Researcher: The target is a GIY-YIG domain-containing protein from Clavicipitaceae: MFNNIPLNQIYTNINELSIICLIKKNLTKQIGIYSIVNNNDGKMYIGSSMNLAKRILEHINNKQSNIYLQNAISKYKLENFTLYNLEFLYTDNNLSKTELNIQLIEMEQKYLDLFDNKYNINPTAGKSRIGAKHTEATRELMSKVRQENP

The starting design is a 94-residue minibinder: SPSLEFRLNVRAFQLLPASMVLLNRYGKKKLSPEEYERKEKELLRRFKKLIDEIKEEVKKSKGEEREKLEEVERQLERFKRVMEREFRRAARRR

A model of the two together, with the target as the first chain:
């Protein structure tokens, strides 16, 4: 099995509880770019998160995921998907959460631009969340920014 | 312009899913043994080419950058050996 191959932290058989536990153990509080790839045809979903474990588990549990990815998981079964961690963003003591998120979106965009065979709906990073719910804190931040920059 | 780490990640990422797709298609009997062998050889050639390119970048590098590149080289060589083993196992099963 390939689950302990250290290059980019690759996880196969992501339906298995032991693998899910490894994802939680290794990726909690990690920031970066990931890809969930269909082993049948190489079609992929590319995403980014400030908490990789949380986001990947949302896809595994079909919560706030991507409709095309979820349709493929239903058809091909989760055991035929592989998780790749493409790149990690390490925190910098001088960057705010907003600045880190901007860097993360820029990183994600680089990978989105390179691959065509994707489940991603929106080719622009940060816009692929149209089906996802924004938190109230996010809406408040956006309103605050507009008022401070009329 | 893309960093060296970014270019290596893209090259490695292209090889890893391609290897899994090859194993999956052969296991599902969508490839003849001859087609499988040809695709296996091409994938292993691409692994070797990437590893050789990393070795050249190691020669040009120093300090922390060199250490990072040497670790990438070791990990990719390890992954290539794992894939060689899995390709052989798949060939024997069929």
């Amino acid at each position: 099995m390939f689950n302990n191959i250290p290059l980019n932290q690759i996880y196969t058989n992501i339906n298995e509880l032991s693998i899910i536990c490894l994802i939680k153990k290794n990726l909690t509080k990690q920031i970066g770019i990931y890809s969930i790839v269909n082993n049948n045809d190489g079609k992929m979903y590319i995403g980014s998160s400030m908490n990789l474990a949380k986001r990947i588990l949302e896809h595994i549990n079909n919560k706030q995921s991507n409709i095309y990815l979820q349709n493929a998981i239903s058809k091909y079964k989760l055991e035929n998907f592989t998780l790749y961690n493409l790149e990690f963003l390490y925190t910098d003591n001088n960057l705010s959460k907003t600045e880190l998120n901007i860097q993360l979106i820029e990183m994600e965009q680089k990978y989105l631009d390179l691959f065509d065979n994707k489940y991603n709906i929106n080719p622009t990073a940060g816009k692929s969340r149209i089906g996802a719910k924004h938190t109230e804190a996010t809406r408040e931040l956006m309103s605050k920014v507009r008022q401070e920059n009329p | 312009s893309p960093s060296l780490e970014f270019r290596l990640n893209v090259r490695a990422f292209q090889l890893l899913p391609a290897s899994m797709v090859l194993l999956n298609r052969y296991g599902k009997k969508k490839l003849s043994p001859e087609e499988y062998e040809r695709k296996e050889k091409e994938l292993l050639r691409r692994f070797k080419k990437l590893i050789d390119e990393i070795k050249e970048e190691v020669k040009k590098s120093k300090g922390e950058e060199r250490e990072k590149l040497e670790e990438v080289e070791r990990q990719l060589e390890r992954f290539k050996r794992v894939m060689e083993r899995e390709f052989r196992r798949a060939a024997r099963r069929r």

Where does it sit?

Modeller: Binder helix 1 lies across target strand residues Val37, Tyr84 and Leu86, reaching the target helix around Leu114. Binder helix 3 meets the target's N-terminal loop. Every structure and outcome here is computed, with no binding measurements involved.

Researcher: Binder Pro2, in a loop, has no steady contact, and Met20 in helix 1 touches target Phe2 and Asn39. With P2L and M20R, is predicted binding stronger or weaker?

Modeller: Much stronger in the prediction, and both mutations carry forward. Leu2 meets target Ala137 and Thr138, while Arg20 retains only Asn39. Added nonpolar packing may help, but neither mutation can be credited alone.

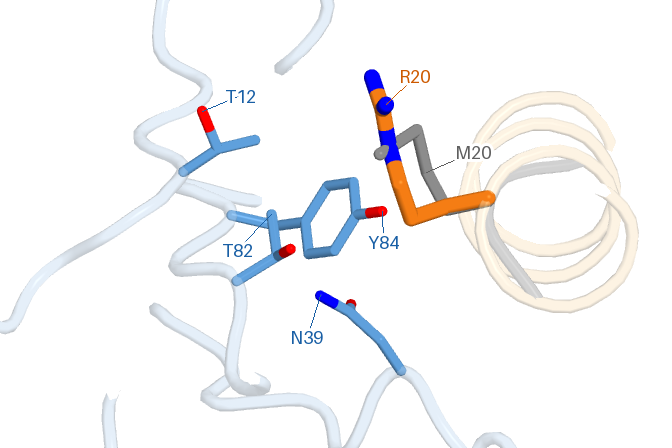
M20R near target Asn39 and Tyr84, with the old side chain overlaid in gray, the new one orange and target residues blue. Throughout, dashed lines are the polar contacts of just the one model drawn; the description keeps to bonds found in a majority of the models.

Researcher: Binder Phe79 in helix 3 rests against target Leu7. Would F79Q be a gain or a loss?

Modeller: A predicted gain, so it stays. Gln79 hydrogen-bonds to the backbone of Leu7. That loop backbone may favor a polar partner, which phenylalanine cannot provide.

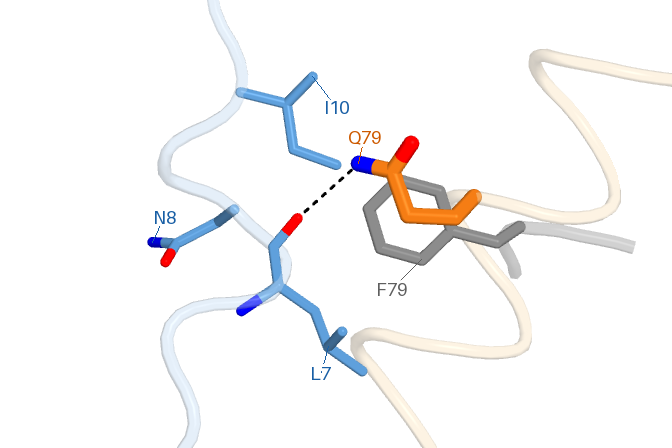
F79Q beside target Leu7, Asn8 and Ile10.

Researcher: Binder Val21 in helix 1 touches target Asn39, while binder Gln75 in helix 3 contacts target Leu7 and Asn8, hydrogen-bonding to the Leu7 backbone. Is V21S with Q75R expected to keep, gain or lose binding?

Modeller: It is expected to lose a great deal, and is set aside. The variant has no reliable placement, so contacts cannot show which mutation is responsible.

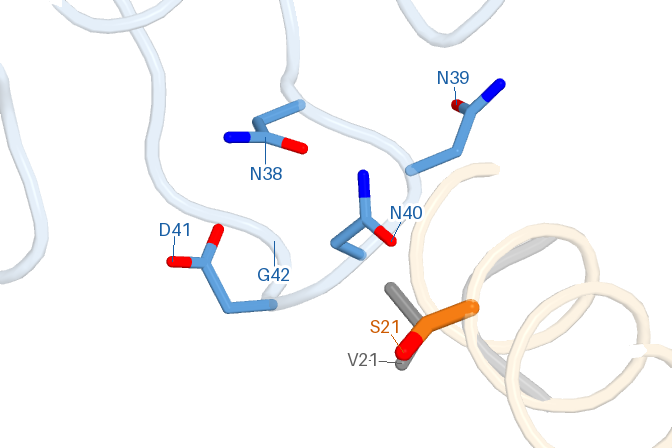
V21S overlaid on the earlier pose, near target Asn38, Asn39 and Asn40.

Researcher: Binder Phe13 in helix 1 nestles among target Ser35, Val37, Met44, Tyr84, Leu86 and Phe115. Binder Arg46 in helix 2 grazes target Glu148 and Asn149. Before I order F13G with R46Y, is it better or worse?

Modeller: Far worse; predicted binding drops and the pose changes, so neither is kept. Gly13 only brushes target Gln9 and Leu86, and Tyr46 has no steady partner. Removing the ring probably leaves a hydrophobic pocket empty, though R46Y could contribute.

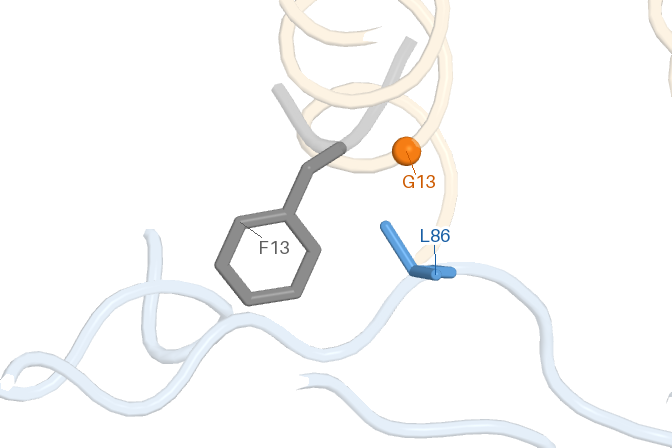
F13G near target Leu86, with the old binder overlaid on the variant's pose.

Researcher: Binder Pro17 in helix 1 touches target Tyr84, and the binder's terminal Arg94 has no lasting contact. Does P17V with R94Q disrupt association?

Modeller: No, predicted association improves, making this the best design so far. Val17 meets target Val37 and Tyr84, Gln94 stays free, and binder Asn24 gains a hydrogen bond to target Asn80. Replacing proline may steady the helix, although this pair does not isolate that effect.

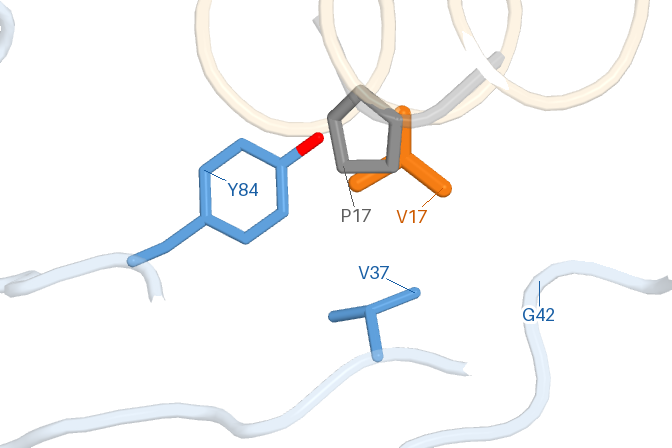
P17V beside target Val37, Gly42 and Tyr84.

Researcher: Binder Gln75 now hydrogen-bonds to the backbone of target Leu7 and Asn8, while binder Gln79 only skims target Leu7 and Ile10. Would Q75M with Q79K make a stronger or weaker binder?

Modeller: Neither; predicted binding is comparable, so both glutamines stay. Met75 lies against target Ile5, Leu7 and Asn8, and Lys79 hydrogen-bonds to the Leu7 backbone. These contacts may offset the bonds lost.

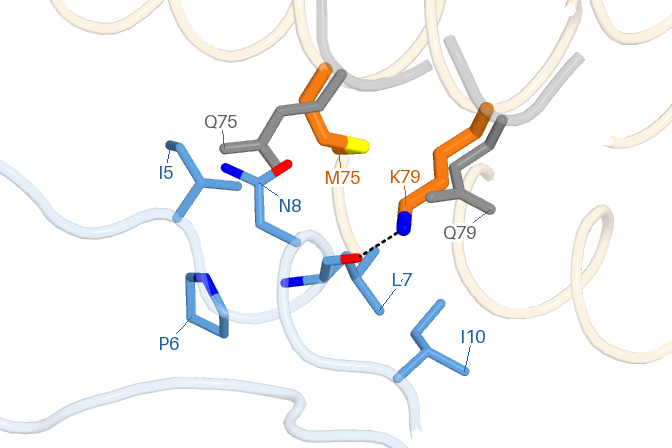
Q75M and Q79K along target Ile5, Leu7 and Asn8.

Researcher: In helix 1, binder Arg20 touches target Asn39, and binder Asn24 meets target Asn39 and Asn40 while hydrogen-bonding to Asn80. Would R20E with N24Y be a gain or a loss?

Modeller: A large predicted loss, so the pair is dropped. No dependable pose emerges to explain it. Reversing a charge and putting a bulky ring beside those asparagine-rich loops could each play a part.

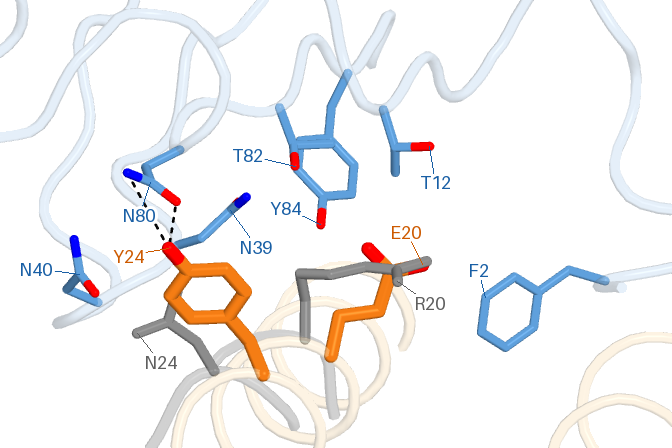
R20E and N24Y with target Phe2, Asn39, Asn40 and Asn80.

Researcher: Binder Ala12 in helix 1 touches target Leu7. Is A12M expected to keep, gain or lose binding?

Modeller: Likely to keep it, as modelled, and alanine stays. Met12 reaches target Pro6 instead, apparently trading one nonpolar contact for another.

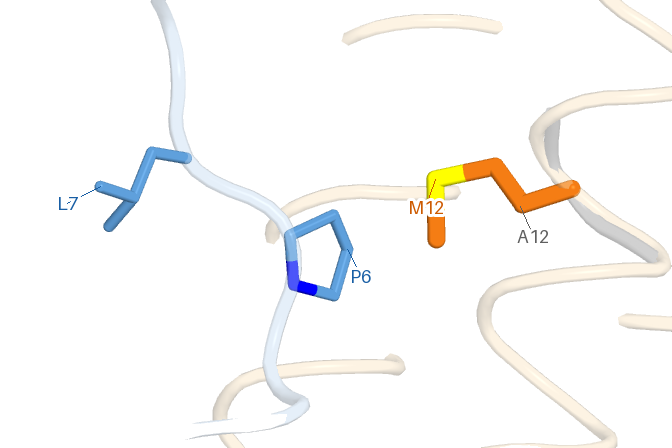
A12M beside target Pro6 and Leu7.

Researcher: Binder Leu2 now leans on target Lys110. I'm deciding whether to order L2Q. Is it better or worse than the best design so far?

Modeller: Neither; predicted binding is about the same, and leucine remains. Gln2 only grazes Lys110, which suggests that close packing from this loop position matters little in the current design.

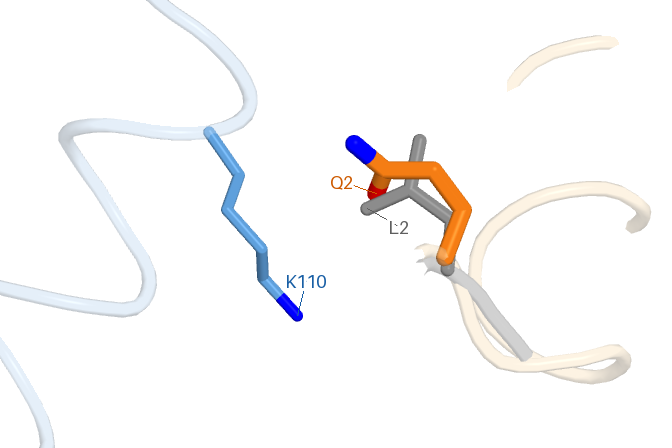
L2Q next to target Lys110.

Researcher: Binder Asn24 hydrogen-bonds to target Asn80, and binder Gln75 to the backbone of target Leu7 and Asn8. Does N24E with Q75R disrupt association?

Modeller: Yes, predicted association is severely disrupted, and neither is adopted. The binder shifts, and neither new residue holds a contact. Hydrogen bonds from binder Asn9 to target Leu86 and from binder Lys28 to target Asn40 also disappear. Both variants containing Q75R fare badly, which casts suspicion on arginine there, but each carries a second mutation.

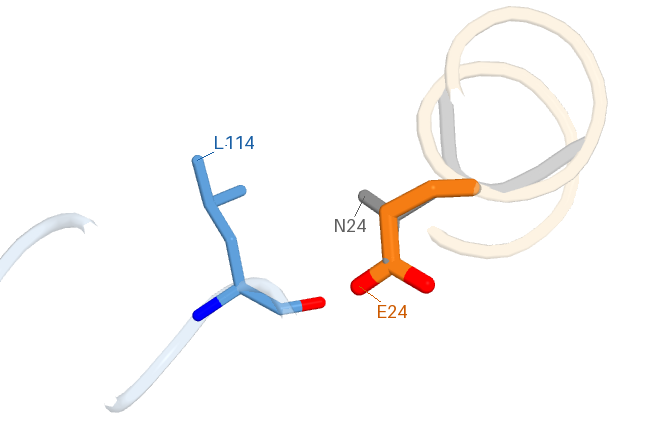
N24E with target Leu114, the old binder overlaid on the variant's pose.

Researcher: Binder Phe13 still sits between the target's strands and its Phe115, and binder Gln75 still holds the target's N-terminal loop. With F13I and Q75M, would you call the result stronger or weaker?

Modeller: Weaker, by prediction, so the design is unchanged. In a shifted pose, Ile13 touches target Leu7, Leu86 and Phe115 but misses Ser35, Val37, Met44 and Tyr84. Met75 touches Leu7 without hydrogen bonds. Since Q75M is tolerated alongside Q79K, the likelier cause is that isoleucine cannot cover as much surface as the ring.

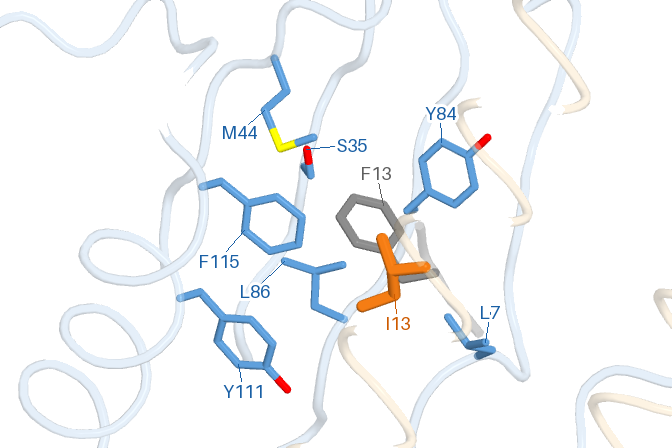
F13I among target Leu7, Met44, Tyr84, Leu86 and Phe115.

Researcher: Binder Val17 rests on target Val37 and Tyr84. Would V17R alone be a gain or a loss?

Modeller: A large computed loss, so valine stays. Arg17 finds no stable partner, and binder Asn9 loses its hydrogen bond to target Leu86. A long, charged side chain probably fits poorly on this largely nonpolar patch.

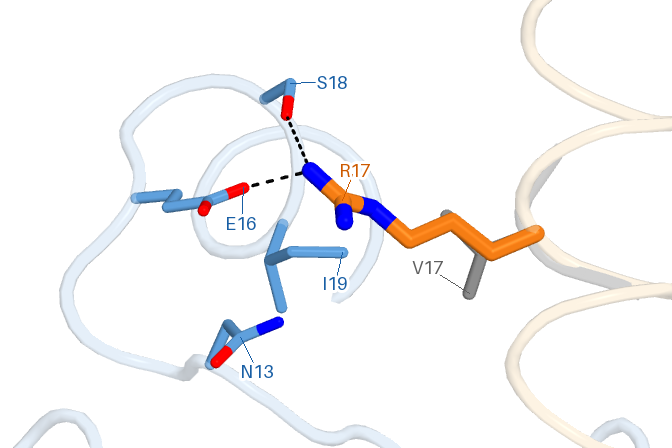
V17R with target Asn13, Glu16, Ser18 and Ile19, the old binder overlaid on the variant's pose.

Researcher: Binder Asn9 in helix 1 touches target Ile5 and hydrogen-bonds to the Leu86 backbone, while binder Arg20 lies against target Asn39. Is N9E with R20L expected to keep, gain or lose binding?

Modeller: It is expected to lose heavily, and is not carried forward. The pose moves, Glu9 has no persistent contact, and Leu20 meets target Phe2 and Thr82. Glutamate's charged side chain cannot donate a hydrogen bond as asparagine's can, and leucine may draw the helix toward other partners. Either could be responsible.

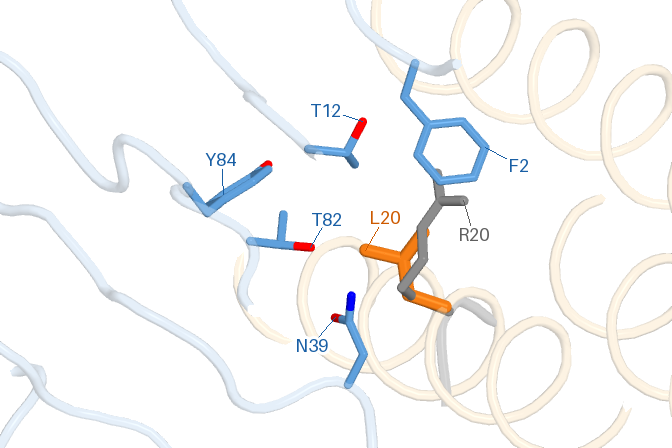
R20L near target Phe2, Asn39 and Thr82.

Researcher: Back to binder Val17, on target Val37 and Tyr84. If I order V17S, should I expect better or worse binding?

Modeller: Neither; the prediction is about the same, and valine is retained. Ser17 keeps the Tyr84 contact, the backbone of binder Leu16 hydrogen-bonds to that tyrosine, and binder Arg20 moves from target Asn39 to Thr12. A small, uncharged residue seems sufficient here, even a polar one.

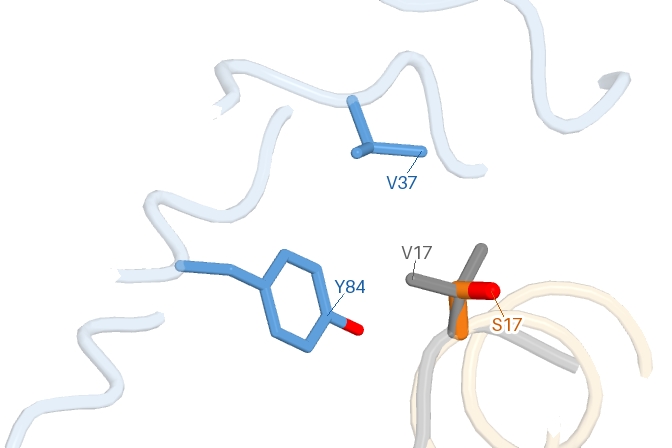
V17S beside target Val37 and Tyr84, with the old binder overlaid on the variant's pose.

Researcher: In helix 3, binder Lys68 brushes target Phe2 and Asn3, and binder Gln75 bonds to the backbone of target Leu7 and Asn8. Does K68E with Q75E disrupt association?

Modeller: No, predicted association is essentially unaffected, and the best design so far stands. Glu68 has no regular partner. Glu75 lacks the backbone bonds but lies along target Ile5, Leu7 and Asn8, and binder Glu71 also reaches Ile5. That packing may compensate for the missing bonds.

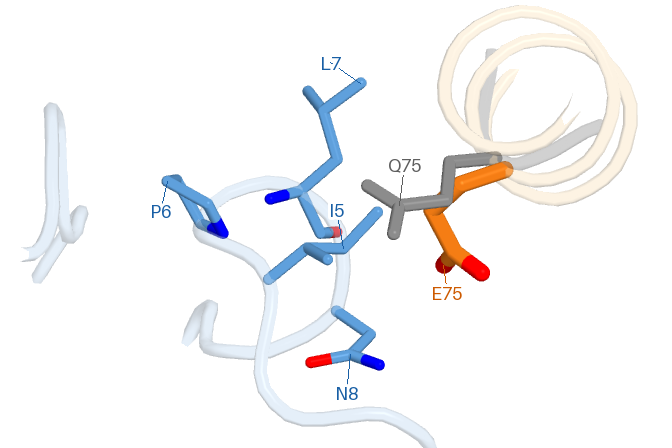
Q75E along target Ile5, Pro6, Leu7 and Asn8.

Researcher: If V17E replaces the binder valine that sits on target Val37 and Tyr84, is the result stronger or weaker?

Modeller: Far weaker in the prediction, so it is rejected. The binder cannot be placed with confidence, leaving no contacts to interpret. With arginine also costly and serine tolerated, this spot probably disfavors longer, charged side chains of either sign.

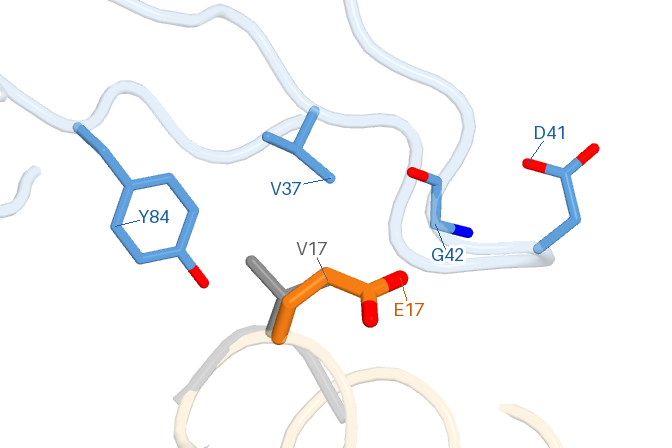
V17E overlaid on the earlier pose, near target Val37, Asp41 and Tyr84.

Researcher: Binder Asn9 contacts target Ile5 and the Leu86 backbone, and binder Leu76 in helix 3 just reaches target Leu7. Would N9S with L76G be a gain or a loss?

Modeller: Neither one, as computed, so both original residues stay. Ser9 keeps the Ile5 contact without the hydrogen bond, and Gly76 makes no consistent contact. That bond appears dispensable, so its loss alone is unlikely to explain the result for N9E with R20L.

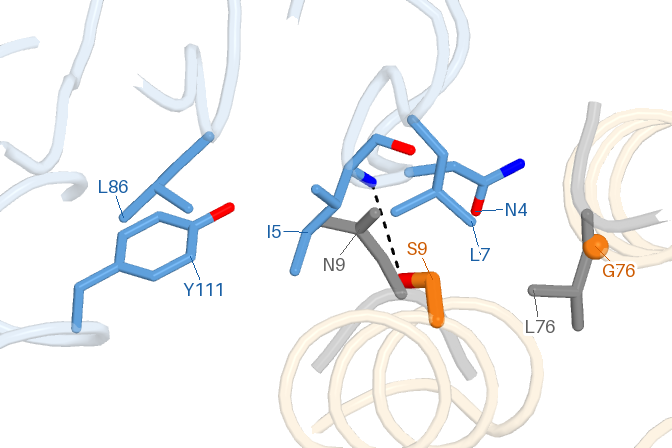
N9S and L76G near target Ile5, Leu7 and Leu86.

Researcher: Which design comes out best overall?

Modeller: The one carrying P2L, P17V, M20R, F79Q and R94Q. It is predicted to bind far better than the start, with a confidently modelled interface.

Its sequence is: SLSLEFRLNVRAFQLLVASRVLLNRYGKKKLSPEEYERKEKELLRRFKKLIDEIKEEVKKSKGEEREKLEEVERQLERQKRVMEREFRRAARRQ

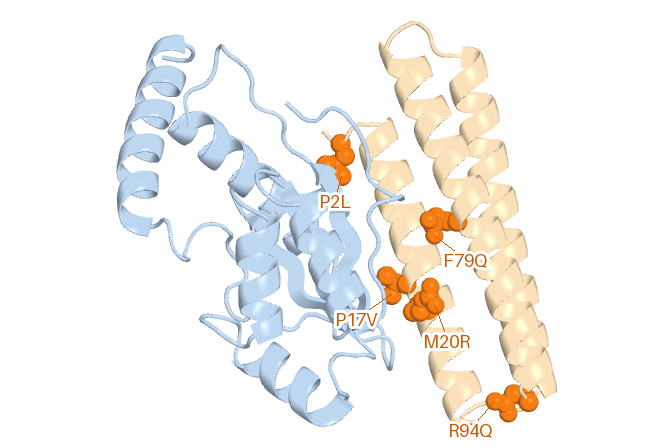
The final complex, with the target pale blue, the binder pale orange and side chains that differ from the start as orange spheres.

Researcher: What does this target want from a binder?

Modeller: The predictions favor a helix with a nonpolar face against the target's strands and neighboring helix. Binder Phe13 is central, spanning target Val37, Met44, Tyr84, Leu86 and Phe115, and it appears to need a large ring. Binder Phe6 and Val10 extend that face toward target Leu114, though no variant tests them. Position 17 suits a small, uncharged residue such as valine or serine.

Toward the edges, they favor keeping binder Arg20, Val21 and Asn24 beside the target's asparagine-rich loops, although these change only in paired mutations. Along the target's N-terminal loop, glutamine is preferred to phenylalanine at binder position 79, and position 75 can accommodate glutamine, methionine or glutamate, depending on the accompanying mutation. Binder positions 2 and 12 look permissive.

The clearest thing to avoid is a long, charged side chain at binder position 17. With less certainty, because the evidence comes from pairs, the predictions also argue against shrinking Phe13, placing arginine at 75, or putting glutamate at 9, 20 or 24.